User: The target is a SnoaL-like domain-containing protein from Orbiliaceae: MSFPTESCFVSVCNGWDEGLLRHPANKFLHKFEASFAKGTMYSSAEPFGTWHTDDFTYTDELGNTTTGAEAFEKERETYKTFLSEFHHWPLYVIVKETTEGYDCFGHADLYGNYKVPGDKTVTDPEGKSWQFKSSGTWRITYRKDAKQPDGMKMSSMRLFVNALPLAAGAVKREMVPQDAMLLNAY

The starting design is a 67-residue minibinder: SEEERKRAYVQALNVKLIQLAAVNKRLEAVKASGSGDEEEIKALRAELKALFKEAREIVDGYEEEFN

Computed backbone of the complex, before any changes:
Amino acid sequence: MSFPTESCFVSVCNGWDEGLLRHPANKFLHKFEASFAKGTMYSSAEPFGTWHTDDFTYTDELGNTTTGAEAFEKERETYKTFLSEFHHWPLYVIVKETTEGYDCFGHADLYGNYKVPGDKTVTDPEGKSWQFKSSGTWRITYRKDAKQPDGMKMSSMRLFVNALPLAAGAVKREMVPQDAMLLNAY
Amino acid sequence: SEEERKRAYVQALNVKLIQLAAVNKRLEAVKASGSGDEEEIKALRAELKALFKEAREIVDGYEEEFN
């Protein structure tokens, strides 16, 4: 006798590979991550509504939820303040179709360079060297929206990042920790 | 145990990060007031430097033992 299972899109992946990107939610996420890393997110060319529903929520590591156009801004500003460059490397992603759209969970390595120069002691799978490597997870929901070029927008997001490698590298460069980094390290 | 030692390093680092954030908030407030005492700014910067040195020692100790 077998137990019932639900169909999900599952990718055991090596970065943003073709297998992962077959699912439209992951194509959307890849664009979002690129915008985040380039710093063009929430610019006039890519306003909040490009990515998110009007009622978008962000939930931090402590479980505090913020709604609306500024919900992710504090976290985004933290990355922008500390890092000159960063890149997520997905390893495992699950996407479940829901009535309204998609519900996604993922795990990735995070590579980064601080704004303060220093030794690049870690190498990503494509051979690029970075100042630190960490990891994290995301839980993201999407709402389908046929009027949008990608057919969807994010309706909620929660990120977890292992703060220890990030904090260690910041300490070595005498960079003052942000409140978000402090909470993750504690 | 190994886990207990790792936890001790992480807890010690967290204490230093809290102290660093608090001192930096005071420094930023003093500078933003526009009336900050130059000796107070100098003392706060010296305190940050000392705290960074202590935090660095914790990080180096962890890496030497476990990495």
């Amino acid at each position: 006798m077998s137990f019932p299972t639900e169909s999900c899109f599952v990718s055991v992946c090596n970065g943003w590979d073709e297998g992962l990107l077959r699912h439209p939610a992951n194509k959307f996420l890849h664009k979002f991550e690129a915008s985040f890393a380039k710093g063009t997110m929430y610019s006039s060319a890519e306003p909040f509504g490009t990515w998110h529903t009007d009622d978008f929520t962000y939930t931090d590591e402590l479980g505090n939820t913020t709604t609306g156009a500024e919900a992710f801004e504090k976290e985004r500003e933290t990355y922008k303040t500390f890092l000159s460059e960063f890149h997520h490397w997905p390893l495992y992603v699950i996407v479940k179709e829901t009535t309204e759209g998609y519900d996604c969970f993922g795990h990735a390595d995070l590579y980064g360079n601080y704004k303060v120069p220093g030794d690049k002691t870690v190498t990503d799978p494509e051979g690029k060297s970075w100042q630190f490597k960490s990891s994290g997870t995301w839980r993201i929901t999407y709402r389908k929206d046929a009027k949008q070029p990608d057919g969807m927008k994010m309706s909620s997001m929660r990120l977890f990042v292992n703060a220890l490698p990030l904090a260690a590298g910041a300490v070595k460069r005498e960079m003052v920790p942000q409140d978000a980094m402090l909470l993750n390290a504690y | 145990s190994e886990e207990e030692r790792k936890r001790a390093y992480v807890q010690a680092l967290n204490v230093k990060l809290i102290q660093l954030a608090a001192v930096n908030k005071r420094l930023e407030a003093v500078k933003a007031s526009g009336s900050g005492d130059e000796e107070e700014i100098k003392a706060l910067r010296a305190e940050l430097k000392a705290l960074f040195k202590e935090a660095r020692e914790i990080v180096d100790g962890y890496e030497e033992e476990f990495n």

How does it sit?

Model: Two binder helices meet the target's C-terminal stretch. On helix 1, Asn14, Leu17, Ile18 and Asn24 rest against target Ala185, Pro177, Tyr186 and Val176, respectively. On helix 2, Phe52 lies across target Val171, Glu174, Met175 and Val176, Ala55 and Val59 also meet Val171, and Arg56 leans on target Lys172. Binder Lys49 and Glu63 form salt bridges with target Glu174 and Lys172. Every structure and outcome here is a computed prediction, not a laboratory measurement.

User: Gain, loss or no change from K49R, F52R and D60Q together?

Model: A large predicted loss. The variant cannot be placed reliably. Arg49 keeps its charge, and binder Asp60 only grazed target Lys172, but Arg52 puts a charge on the largely nonpolar patch that Phe52 covered. That is the likeliest cause, though it isn't isolated. The starting design remains the parent, the best so far, on which each variant is built.

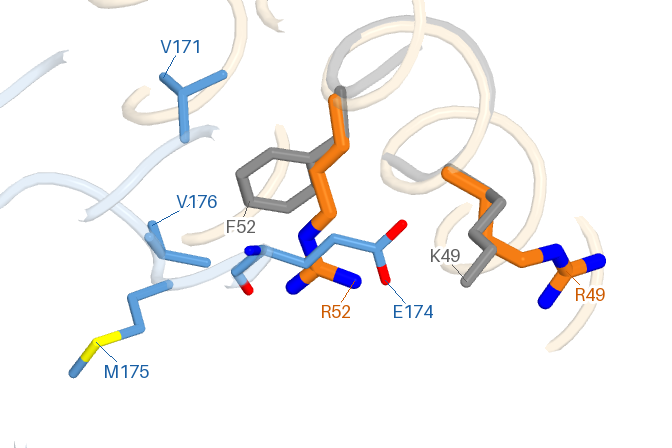
F52R and K49R laid onto the parent's pose near target Val171, Glu174, Met175 and Val176, with old side chains gray, new ones orange and target residues blue. The close-ups each come from a single predicted structure, whose polar contacts are dashed; the text goes by what most predictions agree on, which may be fewer bonds.

User: Characterise the binding outcome of E57V.

Model: Improved binding is predicted, and this variant becomes the parent. Neither glutamate nor valine at this helix 2 position touches the target steadily, so the contacts don't explain the gain.

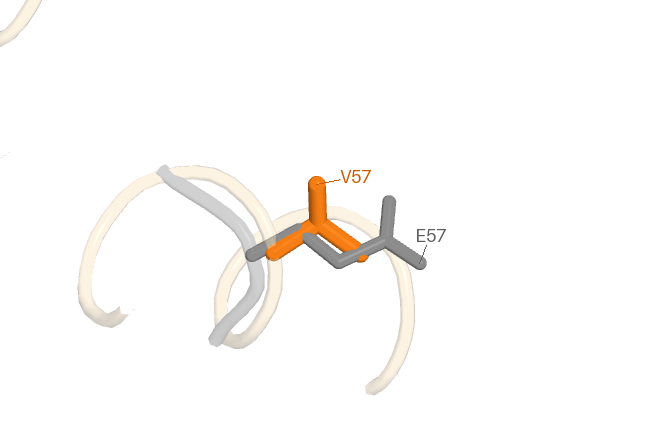
E57V, with no target residue close enough to draw.

User: Which way does K49N shift affinity?

Model: Sharply downward in the prediction, so it is dropped. Lys49 on helix 2 lies against target Glu174 and pairs with its charge. Asparagine is shorter and neutral, and the variant has no dependable pose, which suggests that the salt bridge helps anchor the binder.

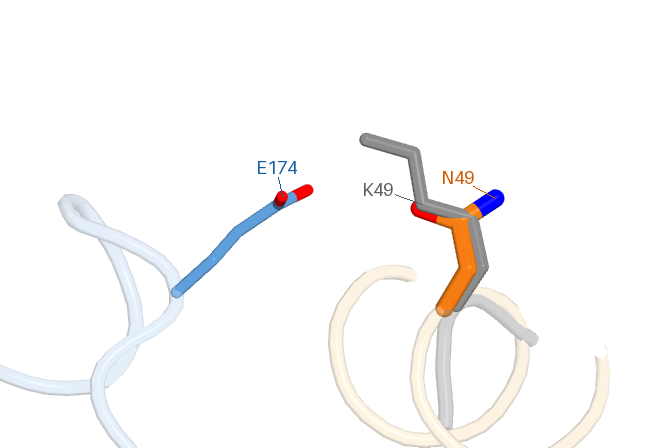
K49N laid onto the parent's pose beside target Glu174.

User: Is V59I a favourable change?

Model: No, it is predicted to be unfavourable, and the parent keeps valine. Both side chains meet target Ala168 and Val171 from helix 2, so the extra methyl group finds no new partner. The contacts leave the drop unexplained.

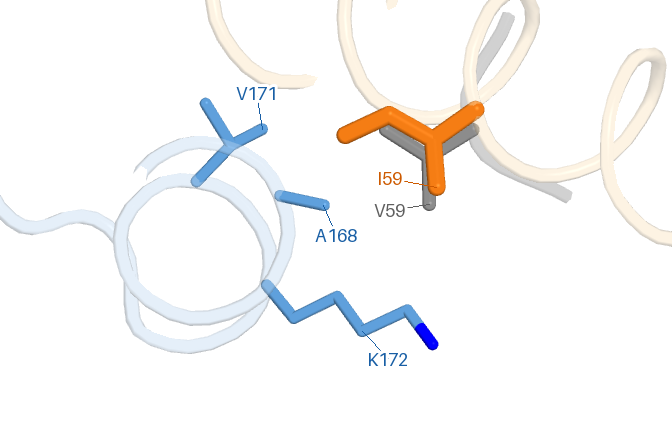
V59I beside target Ala168, Val171 and Lys172.

User: Does F52D strengthen the hold on the target?

Model: No, modelled binding gets much weaker, and Phe52 stays. Its ring covers target Val171, Met175 and Val176 and touches Glu174. Aspartate offers little nonpolar surface and brings a negative charge near that glutamate, which may be why no convincing pose emerges.

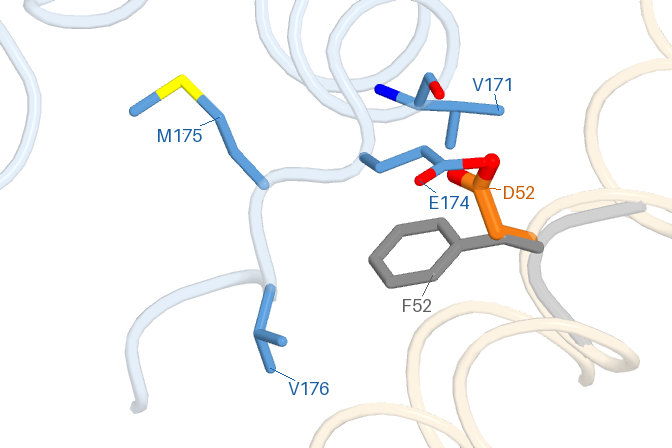
F52D laid onto the parent's pose among target Val171, Glu174, Met175 and Val176.

User: Gain, loss or no change from N24D, A55V and E63R?

Model: A large computed loss, with the binder's placement left uncertain. Asp24 adds charge by target Val176, Val55 adds bulk against Val171, and Arg63 replaces the salt bridge to Lys172 with a like charge. Any of these could hurt, and none is kept.

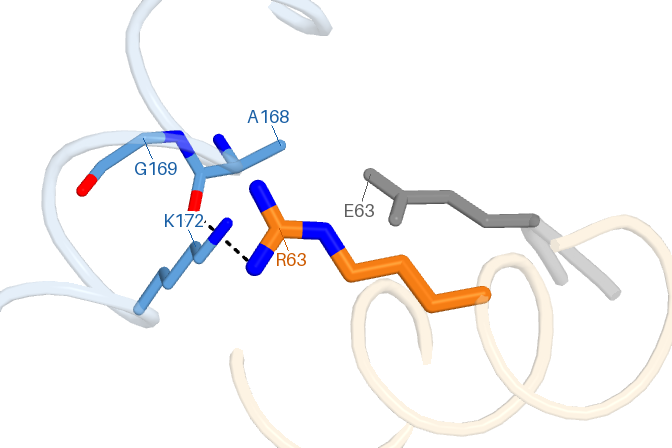
E63R near target Ala168, Gly169 and Lys172.

User: How would you characterise binding with L13M and R56M?

Model: Severely impaired, by prediction, so the parent stands. Leu13 on helix 1 only brushes target Leu164 and Val171, while Arg56 on helix 2 lies against Lys172. Methionine is flexible and uncharged, and removing arginine's charge might matter, but without a trustworthy pose the cause stays open.

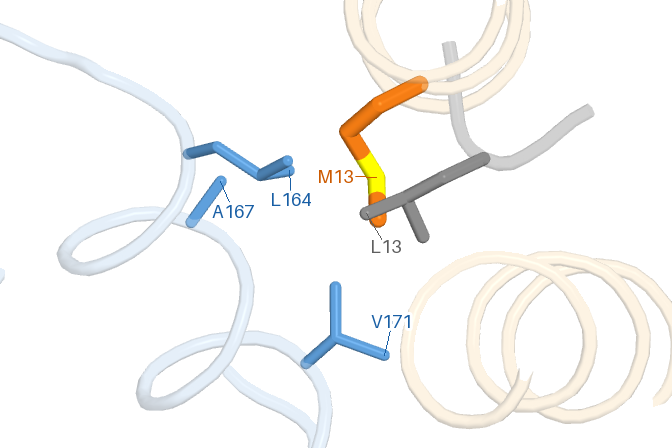
L13M near target Leu164, Ala167 and Val171.

User: Predict the direction in which F52L shifts affinity.

Model: Downward; affinity likely drops a long way, and the parent is retained. Leucine still reaches target Val171 and Val176 but loses Glu174 and Met175. Binder Lys49 gives up its salt bridge to Glu174, and Val59 loses Val171. Binder Arg56 now pairs with Glu174, and Val10 and Leu13 meet target Leu164, evidently without compensating. Being hydrophobic seems insufficient here: the ring's breadth probably matters.

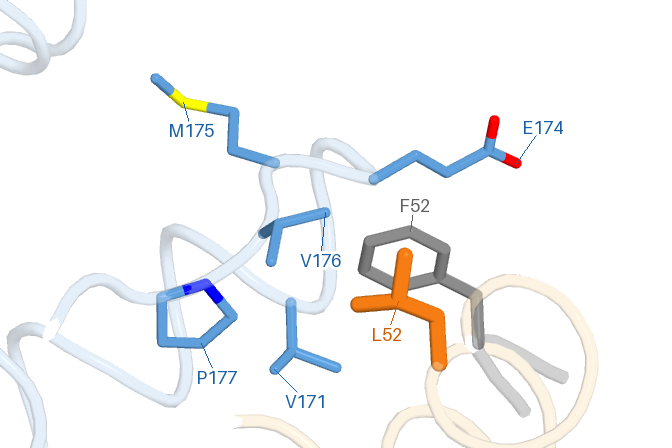
F52L beside target Val171, Glu174, Met175, Val176 and Pro177.

User: Is A55E favourable for binding?

Model: No, it is predicted to be strongly unfavourable and is discarded. Ala55 on helix 2 sits against target Val171. A longer, charged side chain would probably be crowded there and cut off from water, consistent with the lack of a settled pose.

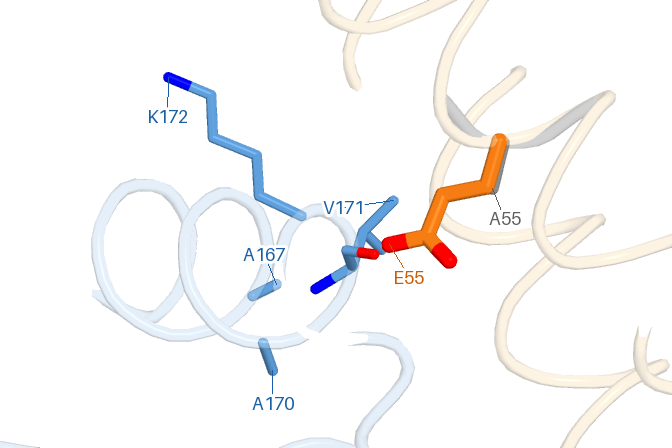
A55E laid onto the parent's pose near target Ala167, Ala170, Val171 and Lys172.

User: Do A21Q and E28Q strengthen the hold?

Model: Yes, modelled binding is stronger, and both enter the parent. Ala21 on helix 1 hardly reached target Val176 and Pro177. Gln21 hydrogen-bonds to the Pro177 backbone and to Asp179, while resting against Pro177 and Leu182. Binder Tyr62 also picks up target Leu164. Position 28 makes no steady contact either way, so glutamine's reach and amide at 21 are the plausible explanation, although the substitutions aren't separated.

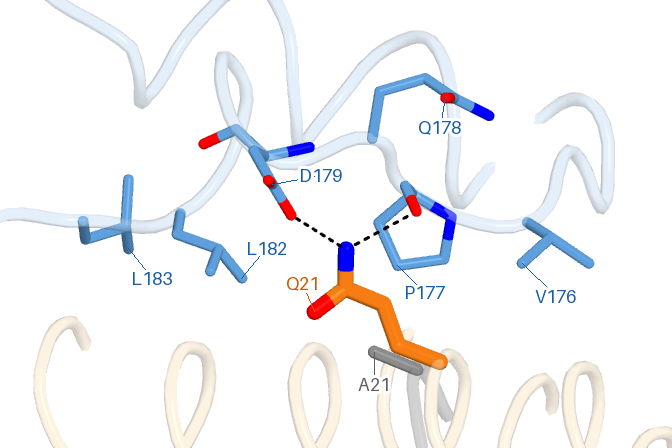
A21Q beside the target loop containing Pro177, Asp179 and Leu182.

User: Gain, loss or no change from Q21V, R26E and A32E?

Model: A predicted loss, so the parent stays. Val21 still touches target Pro177, but its side chain cannot hydrogen-bond and no longer reaches Leu182. Binder Tyr62 loses target Leu164 too. That fits a useful role for Gln21, though the substitutions at 26 and 32, which lack steady target contact, make the binder more negative and could contribute.

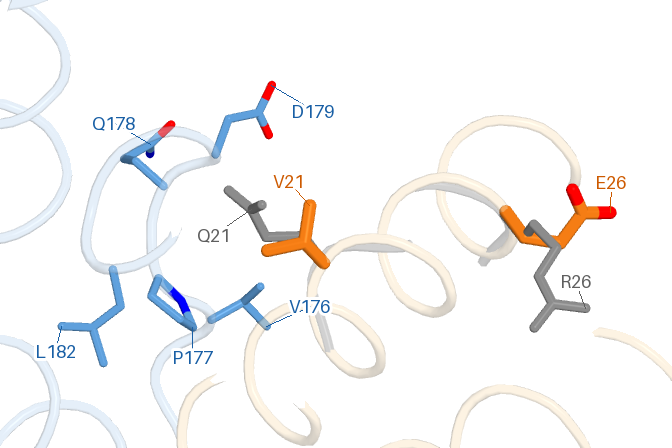
Q21V and R26E, shown with target Pro177, Asp179 and Leu182.

User: Characterise the outcome of N14R, L20Y and N24Y.

Model: Binding is predicted to be badly impaired, and none is carried forward. In the current parent, Asn14 hydrogen-bonds to the backbone of target Leu183, Leu20 meets Pro177, and Asn24 meets Val176. All these replacements on helix 1 are bulkier and may crowd the loop, but the pose is too uncertain to tell.

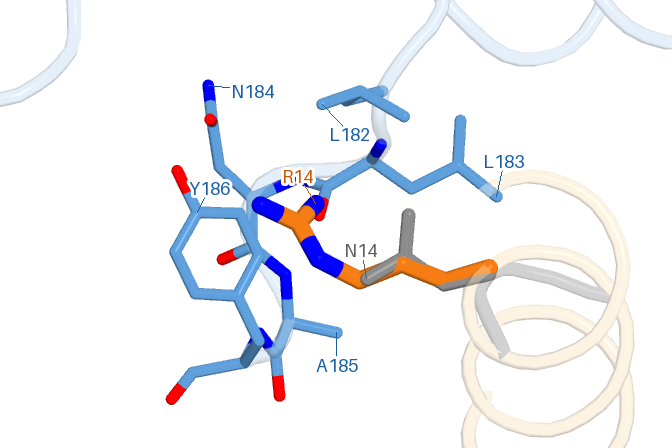
N14R laid onto the parent's pose near target Leu183, Asn184 and Ala185.

User: Where does affinity go with L20G, N24L and K49N?

Model: Steeply downward, as computed, with no credible placement, and the parent is unchanged. Gly20 removes the side chain touching target Pro177 and may loosen helix 1, while Leu24 changes Val176's neighbour. K49N, which removes the charge facing Glu174, was already very damaging alone, so this says little about the other two.

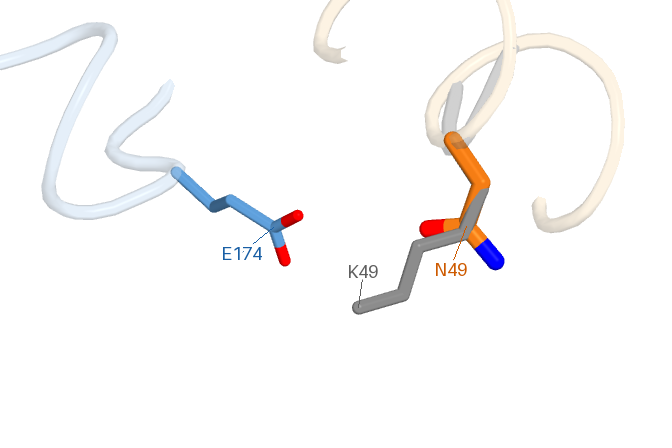
K49N from this variant, laid onto the parent's pose beside target Glu174.

User: Is pairing K49R with F52A favourable?

Model: No, the prediction is strongly unfavourable, and the parent stands. The binder's position becomes unclear. Alanine cannot span target Glu174, Met175 and Val176 as Phe52 does, which is probably the trouble. Arginine could in principle still pair with Glu174, but so far it appears only alongside loss of the ring.

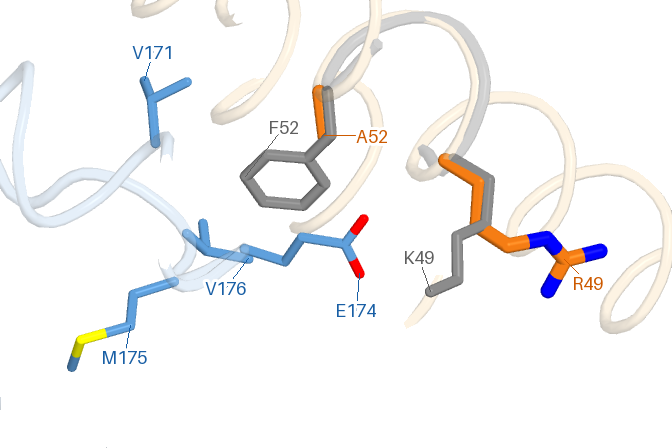
F52A and K49R laid onto the parent's pose near target Val171, Glu174, Met175 and Val176.

User: Do L13Y, L20E and Q21N strengthen the hold?

Model: No, expected binding is far weaker, and they are dropped. Tyr13 enlarges a side chain that now meets target Leu183, Glu20 puts charge against Pro177, and Asn21 may be too short for glutamine's hydrogen bonds. With no reliable pose, their effects can't be separated.

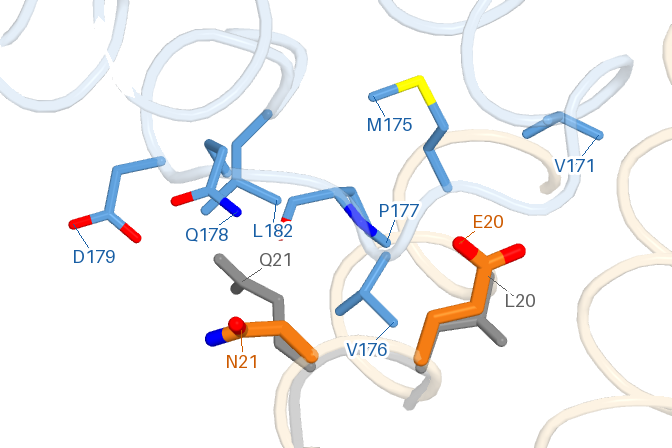
Q21N and L20E laid onto the parent's pose near target Val176, Pro177, Asp179 and Leu182.

User: Gain, loss or no change from N14L?

Model: A large predicted loss, so Asn14 stays. Leucine is similar in size but cannot make the hydrogen bond to target Leu183's backbone, and it rests against Ala185 instead. Binder Val10 gains target Leu164 and Lys25 forms a salt bridge with Asp179, while Tyr62 loses Leu164. The backbone hydrogen bond appears to be worth more than these new contacts.

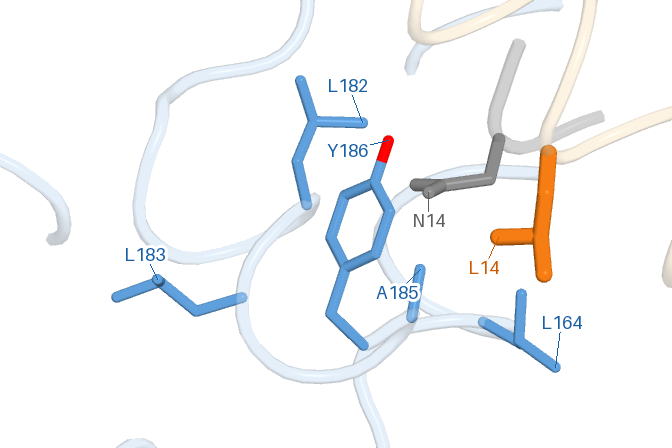
N14L near target Leu182, Leu183, Ala185 and Tyr186.

User: Characterise binding with Q21W, F52H and V59A.

Model: Greatly impaired in the prediction, which offers no firm pose, so the parent is kept. Trp21 replaces the amide that bonds to target Pro177 and Asp179 with a bulky ring. His52 is smaller and more polar than phenylalanine, and Ala59 offers less surface to target Ala168 and Val171. Each is a plausible cost.

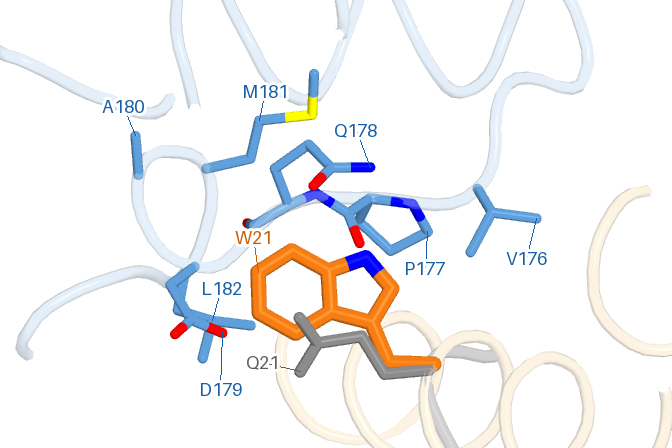
Q21W laid onto the parent's pose near target Pro177, Asp179 and Leu182.

User: Predict how V10I, K53R and V59I shift affinity.

Model: Upward; affinity likely rises, and all three are kept. Val10 on helix 1 touched target Leu183, and the larger Ile10 reaches Leu164 and Tyr186 as well. Binder Asn14 gains a hydrogen bond to target Asn184. Position 53 has no steady contact before or after, and Ile59 keeps valine's partners, Ala168 and Val171. Since V59I alone fared worse in an earlier parent, Ile10 is the likeliest contributor, though it isn't tested alone.

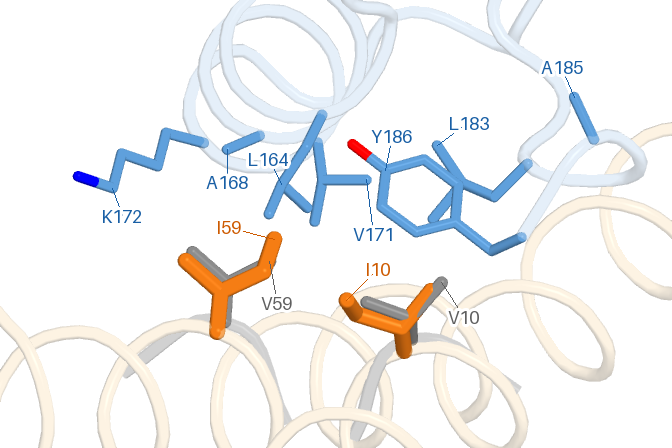
V59I and V10I near target Leu164, Ala168, Val171, Leu183 and Tyr186.

User: Which design is best overall?

Model: That last variant, which carries V10I, A21Q, E28Q, K53R, E57V and V59I. Its interface is confidently modelled, and it is predicted to bind far better than the starting design.

Its sequence is: SEEERKRAYIQALNVKLIQLQAVNKRLQAVKASGSGDEEEIKALRAELKALFREARVIIDGYEEEFN

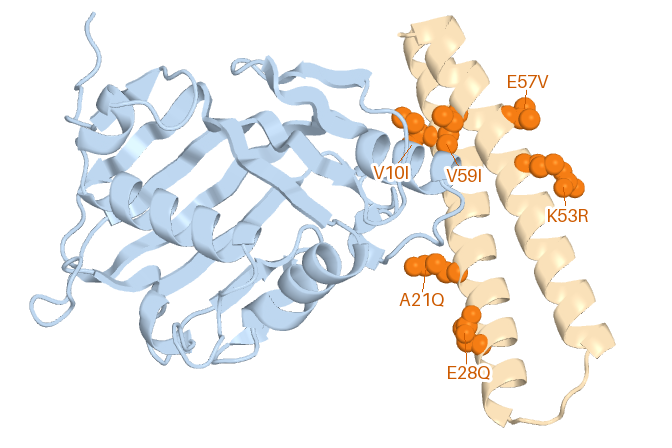
The final complex, with the target pale blue, the binder pale orange and side chains that differ from the start as orange spheres.

User: What does this target want from a binder?

Model: On helix 2, the predictions favour phenylalanine at 52, spread over target Val171 and Glu174 to Val176. Beside it, they favour a positive Lys49 facing target Glu174 and a small, nonpolar Ala55 against Val171. The best design also keeps Arg56 and Glu63 at target Lys172, Ile59 at Ala168 and Val171, and Tyr62 at Leu164, though their individual worth is less certain.

On helix 1, they favour amides that hydrogen-bond to the target's loop: Asn14 to Leu183 and Asn184, and probably Gln21 to Pro177 and Asp179. Around these, aliphatic Ile10, Leu13, Leu17 and Leu20 cover target Leu164, Pro177, Leu182, Leu183 and Tyr186, while Asn24 meets Val176.

They argue against shrinking or charging position 52, putting glutamate at 55, swapping Lys49 for a short neutral residue, or trading helix 1's hydrogen-bonding amides for hydrophobic side chains.